Side-chain swaps in a minibinder against adenosylcobinamide kinase

The starting design is a 90-residue helical minibinder that rests its second, fourth and fifth helices against adenosylcobinamide kinase from Actinomycetes. Every verdict on binding here comes from a prediction, and the structures too are computed rather than measured.

Target sequence: MTVYKPTRVDTRPVRAIVLGGARSGKSTWAESRVSTFPEVTYVATSARNPDDPEWEERIRIHQARRPASWTTEETLDIAGVLLDRKDSPVLVDCLGVWITRILDETGAWTGEDGWQDAVRSRVDELVDAVHRTTRELVLVSNEVGMGVVPETPAGRIFRDELGRLNAAVAAACDEVWVCVAGIPKRWA

Starting design: SNAAFEKEAEKLIKKVRSMNRDEKLKFASRIASNEKKYKEFIDILEKMEKSKYGSKELKKGVEELKYFKEELEVEVFARYVMFFMYAYLR

Structure prediction before any mutation:
Amino acid sequence: MTVYKPTRVDTRPVRAIVLGGARSGKSTWAESRVSTFPEVTYVATSARNPDDPEWEERIRIHQARRPASWTTEETLDIAGVLLDRKDSPVLVDCLGVWITRILDETGAWTGEDGWQDAVRSRVDELVDAVHRTTRELVLVSNEVGMGVVPETPAGRIFRDELGRLNAAVAAACDEVWVCVAGIPKRWA
Amino acid sequence: SNAAFEKEAEKLIKKVRSMNRDEKLKFASRIASNEKKYKEFIDILEKMEKSKYGSKELKKGVEELKYFKEELEVEVFARYVMFFMYAYLR
């Protein structure tokens, strides 16, 4: 026996989450992170609002600034995209919008029966997909850390569910980044 | 005055009560995406705080709303505004 085990090449895809406030530079960092690849799948979690031209114009402006070579998927089925048989990197922007749309769909703000289990099922599906994906991955999310403690039911639900989501996804990622005032720092 | 503030508060509450869920989300989205609409909304809420519709809970809710305006992406903030409306403007 002359060789037992070859050394694994450390070029495997990296899964990263970047956290920050609204104008933190987190999206710019995420875009820069994947910009070296010829193709990128951009997952846009924003809802369309065709009755609001200003809302639609914001979406259009965001699309126009992205490279034409990137493919945009407007979907909440992030897990489906991550487990696709494609090789290109995935950029998800953003989980903050994603979780609020899931909360909306489940009736969380009115306490609809089973909303917590429904949200958990969607988060578990996403986290499983992050664990299993073989694609380079960057997920953008909101960080709501050092602020006023929410006193409203909506504020508590939002902070708790976003925090729970961020923690679960971060635990499944290889890298955790935080952007503050345009400065990215690796936290883990 | 309190009477003028109460009229503005009542107008807002009546408007919001007449909206279904989709209408509330569209209204909230407009507030989130338009600075003038946002400032008008906050102005009415602050008048509401000083009227018979005011409460300690409303005051804290408005403080929280202002905080999230600066911390959240527009679409996330829009849904937070809608949740605020369900809590305080029903």

Binder helix 2 runs along the target's D51, D52, E54 and W55, with binder R21 reaching target D104. Helix 4 follows the target loop from G147 to T152. Helix 5 lies across target W55, V97, F158 and W109. Each swap is made in the binder and judged against the parent sequence, meaning the best design up to that point.

1. Problem: What does R30E, a charge reversal in helix 2, do? Solution: The swap is computed to be unfavorable. Binder R30 forms salt bridges with target D52 and E54, whereas the glutamate only grazes D52. An acid is probably a poor neighbor for this acidic patch. The starting design remains the parent sequence.

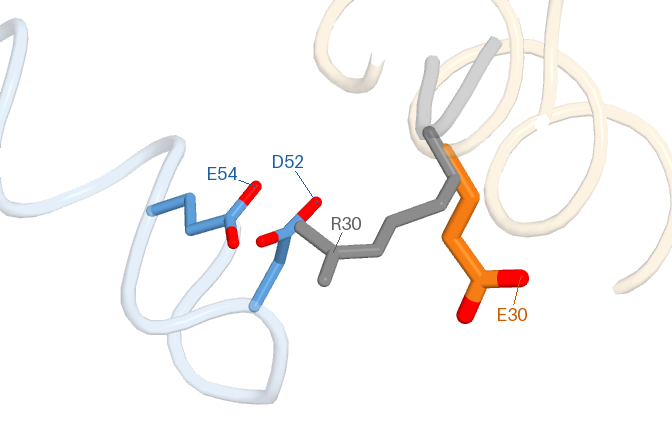
R30E beside target D52 and E54, with the old side chain gray, the new one orange and target residues blue. Dashes in these pictures mark polar contacts in a single prediction; only those that persist from model to model count as bonds in the text.

2. Problem: How does E64Y in helix 4 fare? Solution: It is predicted to be severely damaging and is dropped. Binder E64 lies against target P150 and T152, hydrogen bonding to T152 and the backbone of E151. The variant cannot be placed reliably, so its contacts are unknown. A bulky ring plausibly cannot replace a carboxylate that fits the polar groups of this loop.

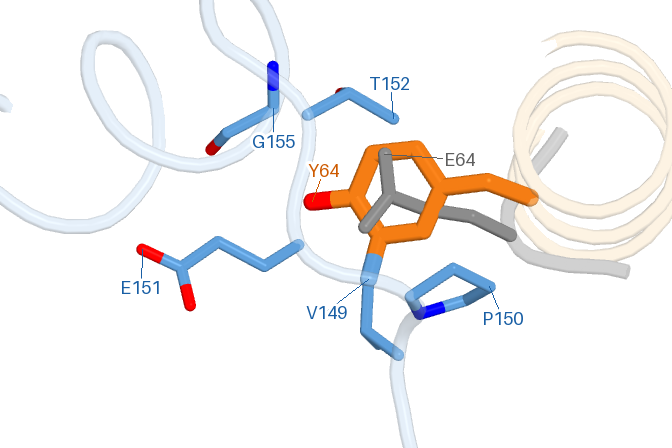
E64Y with target V149, P150, E151, T152 and G155.

3. Problem: V76L lengthens a nonpolar side chain in helix 5. What follows? Solution: This swap is predicted to be advantageous. Both residues touch target G96, V97 and F158, but leucine meets N142 in place of T100. Binder Y80 also gains contact with target F158, while binder K60 and Y67 reach target P150 and V149, respectively. The extra carbon may fill this largely nonpolar site better. V76L enters the parent sequence.

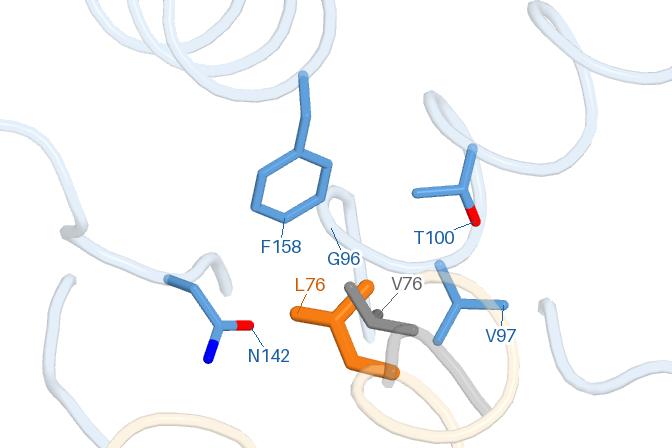
V76L among target G96, V97, T100, N142 and F158.

4. Problem: What is the effect of Y86H, late in helix 5? Solution: The design is computed to be unfavorable, so tyrosine stays. Binder Y86 rests on target W109 and T110, while histidine keeps only W109. Binder K60 and Y67 lose their new contacts, though binder E64 gains a hydrogen bond to the backbone of target E151. The smaller ring may give up surface without forming a new interaction of its own.

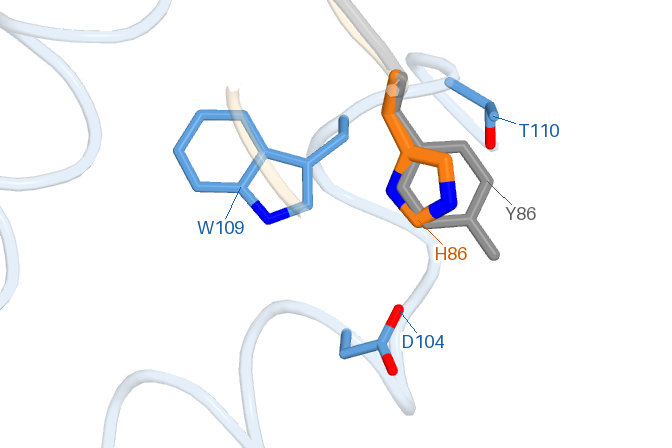
Y86H near target D104, W109 and T110.

5. Problem: R79E reverses a charge in helix 5. How does it compare? Solution: The reversal is computed to be strongly unfavorable and is discarded. Binder R79 lies along target T100 and R101 and, despite the like charge of R101, forms a salt bridge with D104. No trustworthy placement emerges for the variant. Glutamate might seem a good partner for R101, but repulsion from D104 and reduced packing could outweigh that.

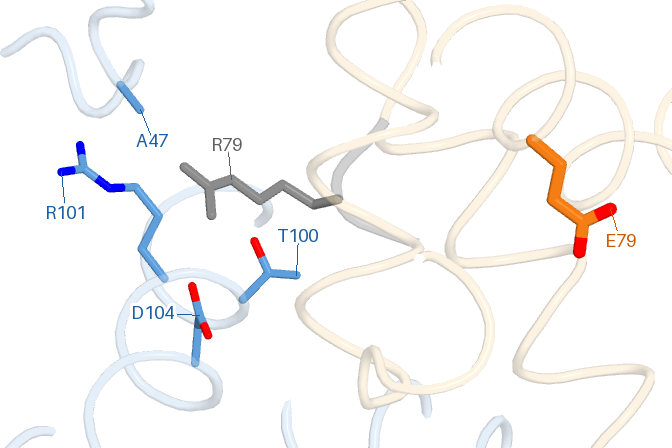
R79E, laid onto the earlier design's pose, with target A47, T100, R101 and D104.

6. Problem: What happens with R30Y/E70D, in helices 2 and 4? Solution: Together the swaps are predicted to be damaging, and neither is kept. In the current parent sequence, binder R30 only brushes target D52 and E54, and tyrosine brushes D52 alone. Binder position 70 keeps its backbone hydrogen bond to target R23 with either acid. These small differences do not explain the result or show which swap is responsible.

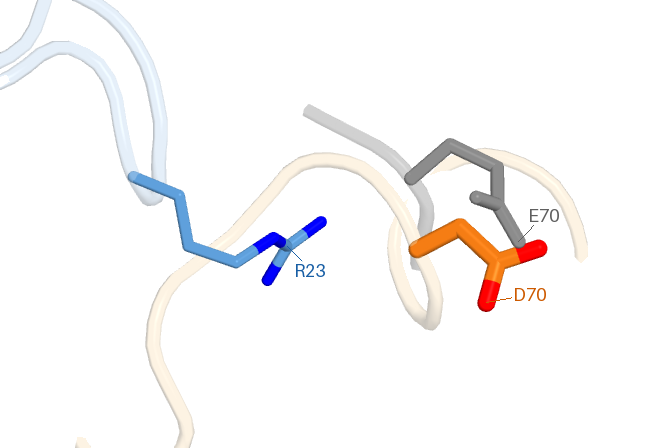
E70D beside target R23.

7. Problem: F83M replaces a ring in helix 5 with a flexible chain. What is the result? Solution: Methionine is computed to be favorable. Like phenylalanine, it sits against target W109 and A154. Elsewhere, binder K60 gains a salt bridge with target E151, and binder R21 trades packing on target D104 for a hydrogen bond to its backbone, while contacts with target P150 and V149 are lost. A more pliable side chain may let the helices settle differently. The parent sequence now carries V76L/F83M.

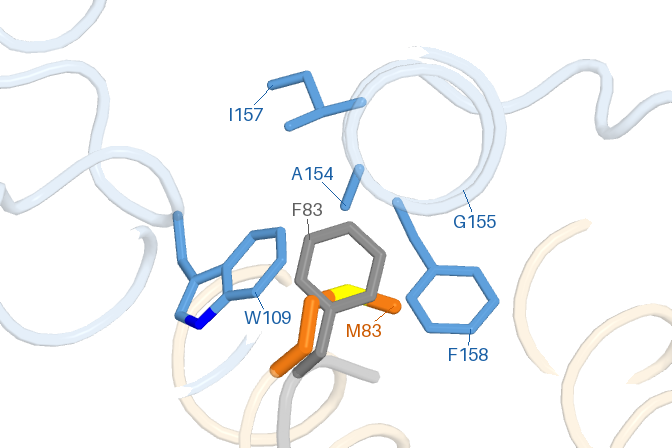
F83M with target W109, A154, G155, I157 and F158.

8. Problem: How does the design respond to R21V in helix 2? Solution: Valine is predicted to be highly damaging and is not adopted. Binder R21 holds target D104 through a salt bridge and a hydrogen bond to its backbone, while valine makes no lasting target contact. Being short and uncharged, it presumably cannot stand in for that link, even though binder R30 and E75 gain contacts.

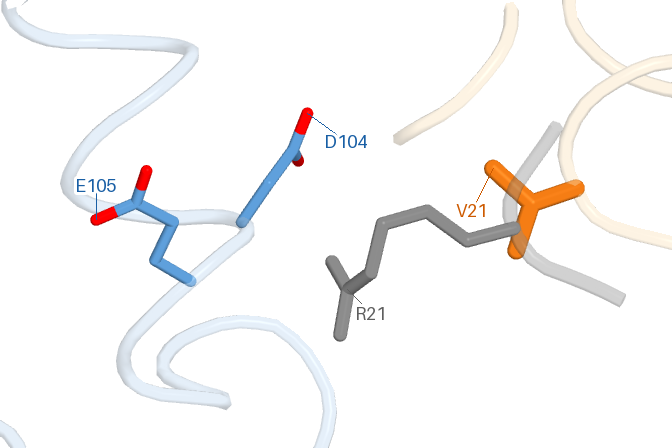
R21V near target D104 and E105.

9. Problem: What does R21H do at the same position? Solution: This design is also computed to be strongly unfavorable. Histidine scarcely reaches target D104, forming neither of arginine's bonds, and binder E64 and Y67 lose hydrogen bonds to the backbone of target T152 and V148. Both swaps at this position suggest that length and positive charge matter, and that polarity alone is insufficient. R21 stays.

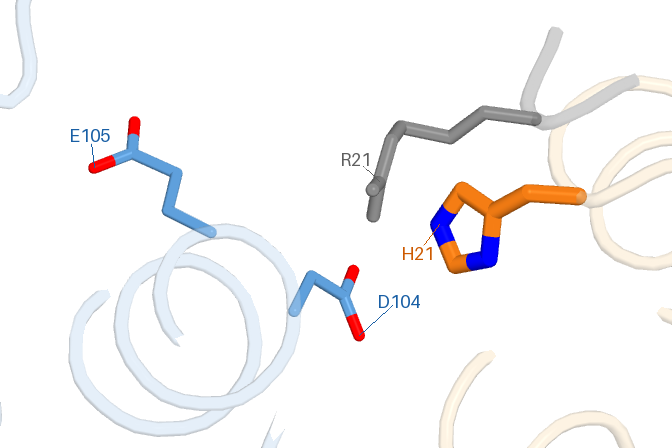
R21H near target D104 and E105.

10. Problem: L25F/S33R enlarges two side chains in helix 2. How does the pair fare? Solution: It is predicted to be advantageous. Binder L25 only skims target A47, R48 and N49, whereas phenylalanine presses on A47 and W55. Binder S33 has no stable partner, whereas arginine lies against target W55 and forms salt bridges with D52 and E54. Binder R79 loses its salt bridge with target D104. Aromatic packing and complementary charge could each help, but neither swap is tested alone. Both join the parent sequence.

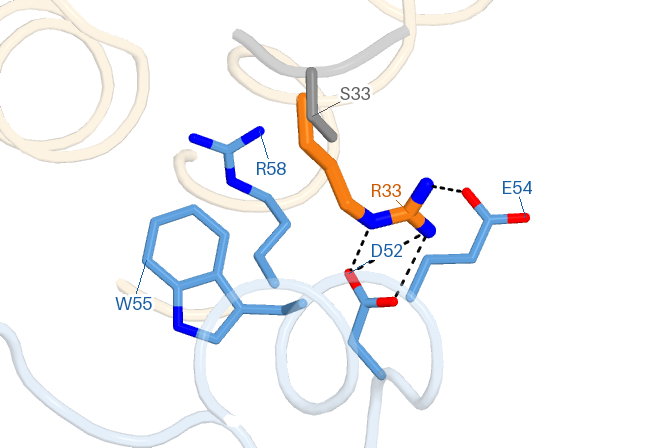
S33R with target D52, E54, W55 and R58.

11. Problem: What comes of Y86K in helix 5? Solution: Lysine is computed to be favorable and is carried forward. It gives up tyrosine's contact with target T110, keeps W109, and adds packing and a salt bridge with D104. Histidine also loses T110 but gains no such bridge, so reaching the acid is the likely difference. Helix 2 contacts shift too, with the backbone of binder D22 now hydrogen bonding to target N49.

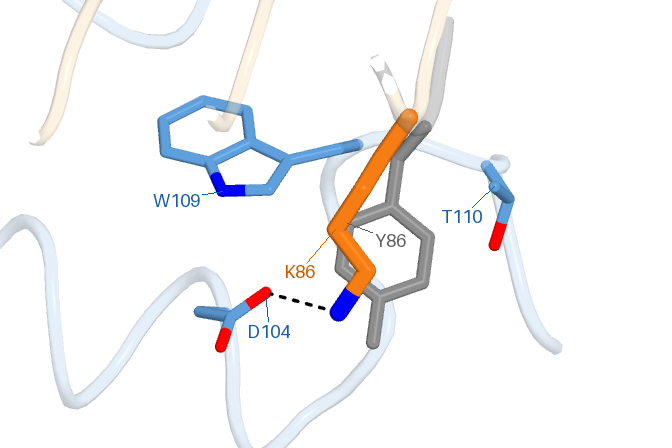
Y86K near target D104, W109 and T110.

12. Problem: E71Q/V74P alters both sides of the turn between helices 4 and 5. What is the outcome? Solution: The combination is predicted to be damaging and is set aside. Binder position 71 keeps its backbone-to-backbone hydrogen bond with target A22. Binder V74 leans on target R58, but proline makes only glancing contact with W55. Binder R33 also loses its salt bridge with target E54 and approaches the like charge of R58. This design alone cannot separate the two swaps.

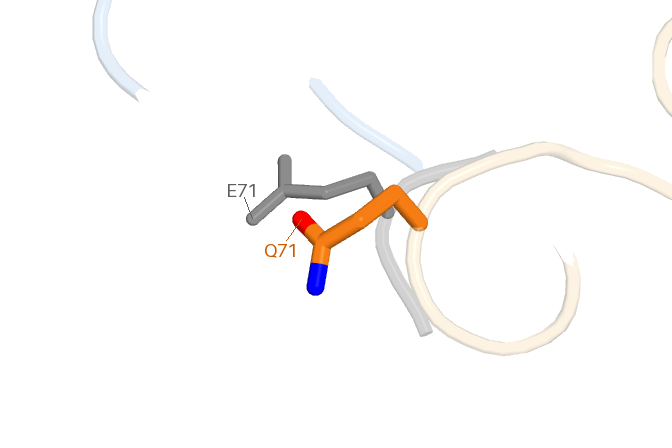
E71Q, with no target residue close enough to be drawn.

13. Problem: What does V74P do by itself? Solution: Alone, it is computed to be unfavorable. Valine's packing on target R58 gives way to faint contact with W55 and R58, and binder D22, K26 and S29 lose hydrogen bonds to target N49, D51 and D52. Proline may cost packing or constrain the start of helix 5, and it could account for the previous result without E71Q. V74 is retained.

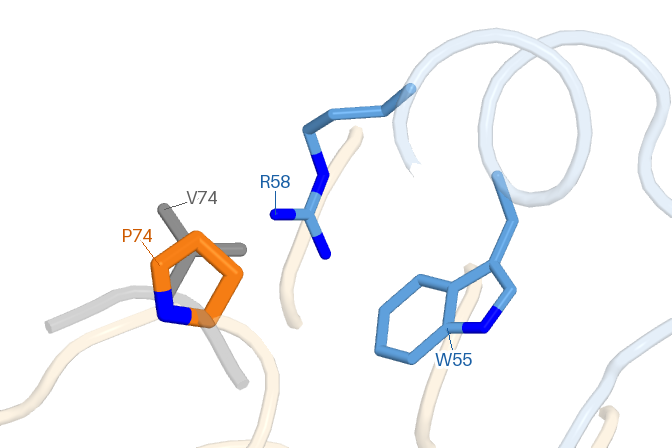
V74P beside target W55 and R58.

14. Problem: How does K60Y in helix 4 compare with the parent sequence? Solution: It is predicted to be tolerated, with essentially no change. Lysine both touches target E151 and forms a salt bridge with it, while tyrosine keeps just the packing. That charge pair apparently adds little, or the ring makes up for it. The parent sequence keeps K60.

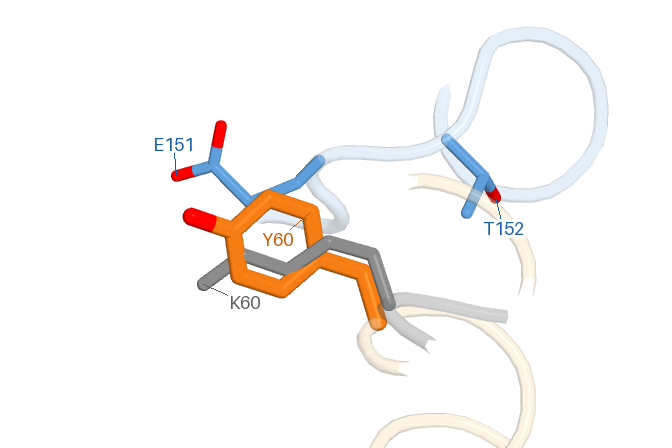
K60Y with target E151 and T152.

15. Problem: M82V shortens a side chain in helix 5. What follows? Solution: The swap is computed to be neutral and is not carried forward. Both residues make only marginal contact with target D104, which may be why the choice matters little. Binder Y67 loses contact with target G147, and binder R21 loses its salt bridge with D104. The contacts do not explain why the latter loss has no evident cost.

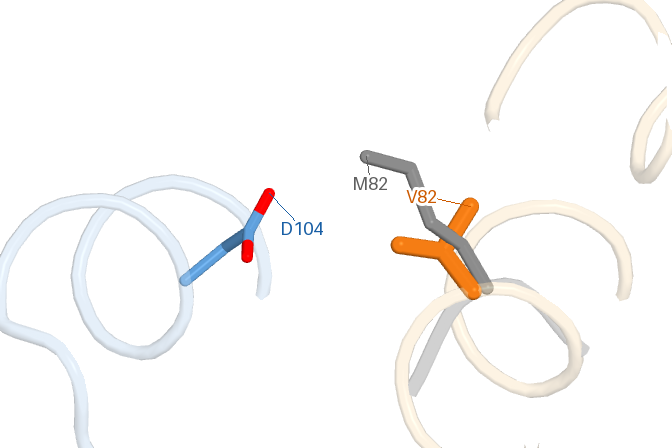
M82V near target D104.

The best design overall comes from design 11 and carries L25F/S33R/V76L/F83M/Y86K. It is predicted to bind far better than the starting design, and its interface is modelled with confidence.

Final design: SNAAFEKEAEKLIKKVRSMNRDEKFKFASRIARNEKKYKEFIDILEKMEKSKYGSKELKKGVEELKYFKEELEVELFARYVMMFMKAYLR

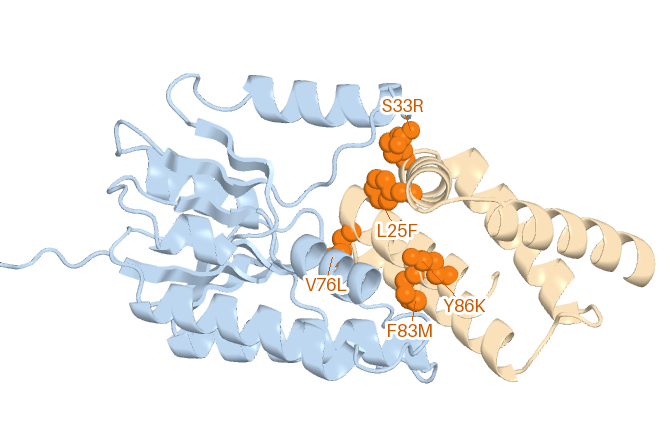
The final complex, with the target pale blue, the binder pale orange and side chains that differ from the start as orange spheres.

The predictions favor long, positively charged binder side chains facing the target's acids: R21 and K86 at target D104, and R33 at target D52 and E54. R33 is supported only together with F25, whose ring rests on target W55. Arginine is also preferred to glutamate at binder position 79, along target T100 and R101. On the nonpolar surface, the predictions favor leucine at binder position 76, against target V97 and F158, and methionine at 83, against target W109 and A154. They also favor keeping binder E64 for its hydrogen bonds to target E151 and T152, and binder V74 against target R58.

Binder positions 60 and 82 appear more permissive, on the evidence of one swap each. The predictions weigh most heavily against valine or histidine at 21, tyrosine at 64 and glutamate at 79, and they also disfavor glutamate at 30, proline at 74 and histidine at 86.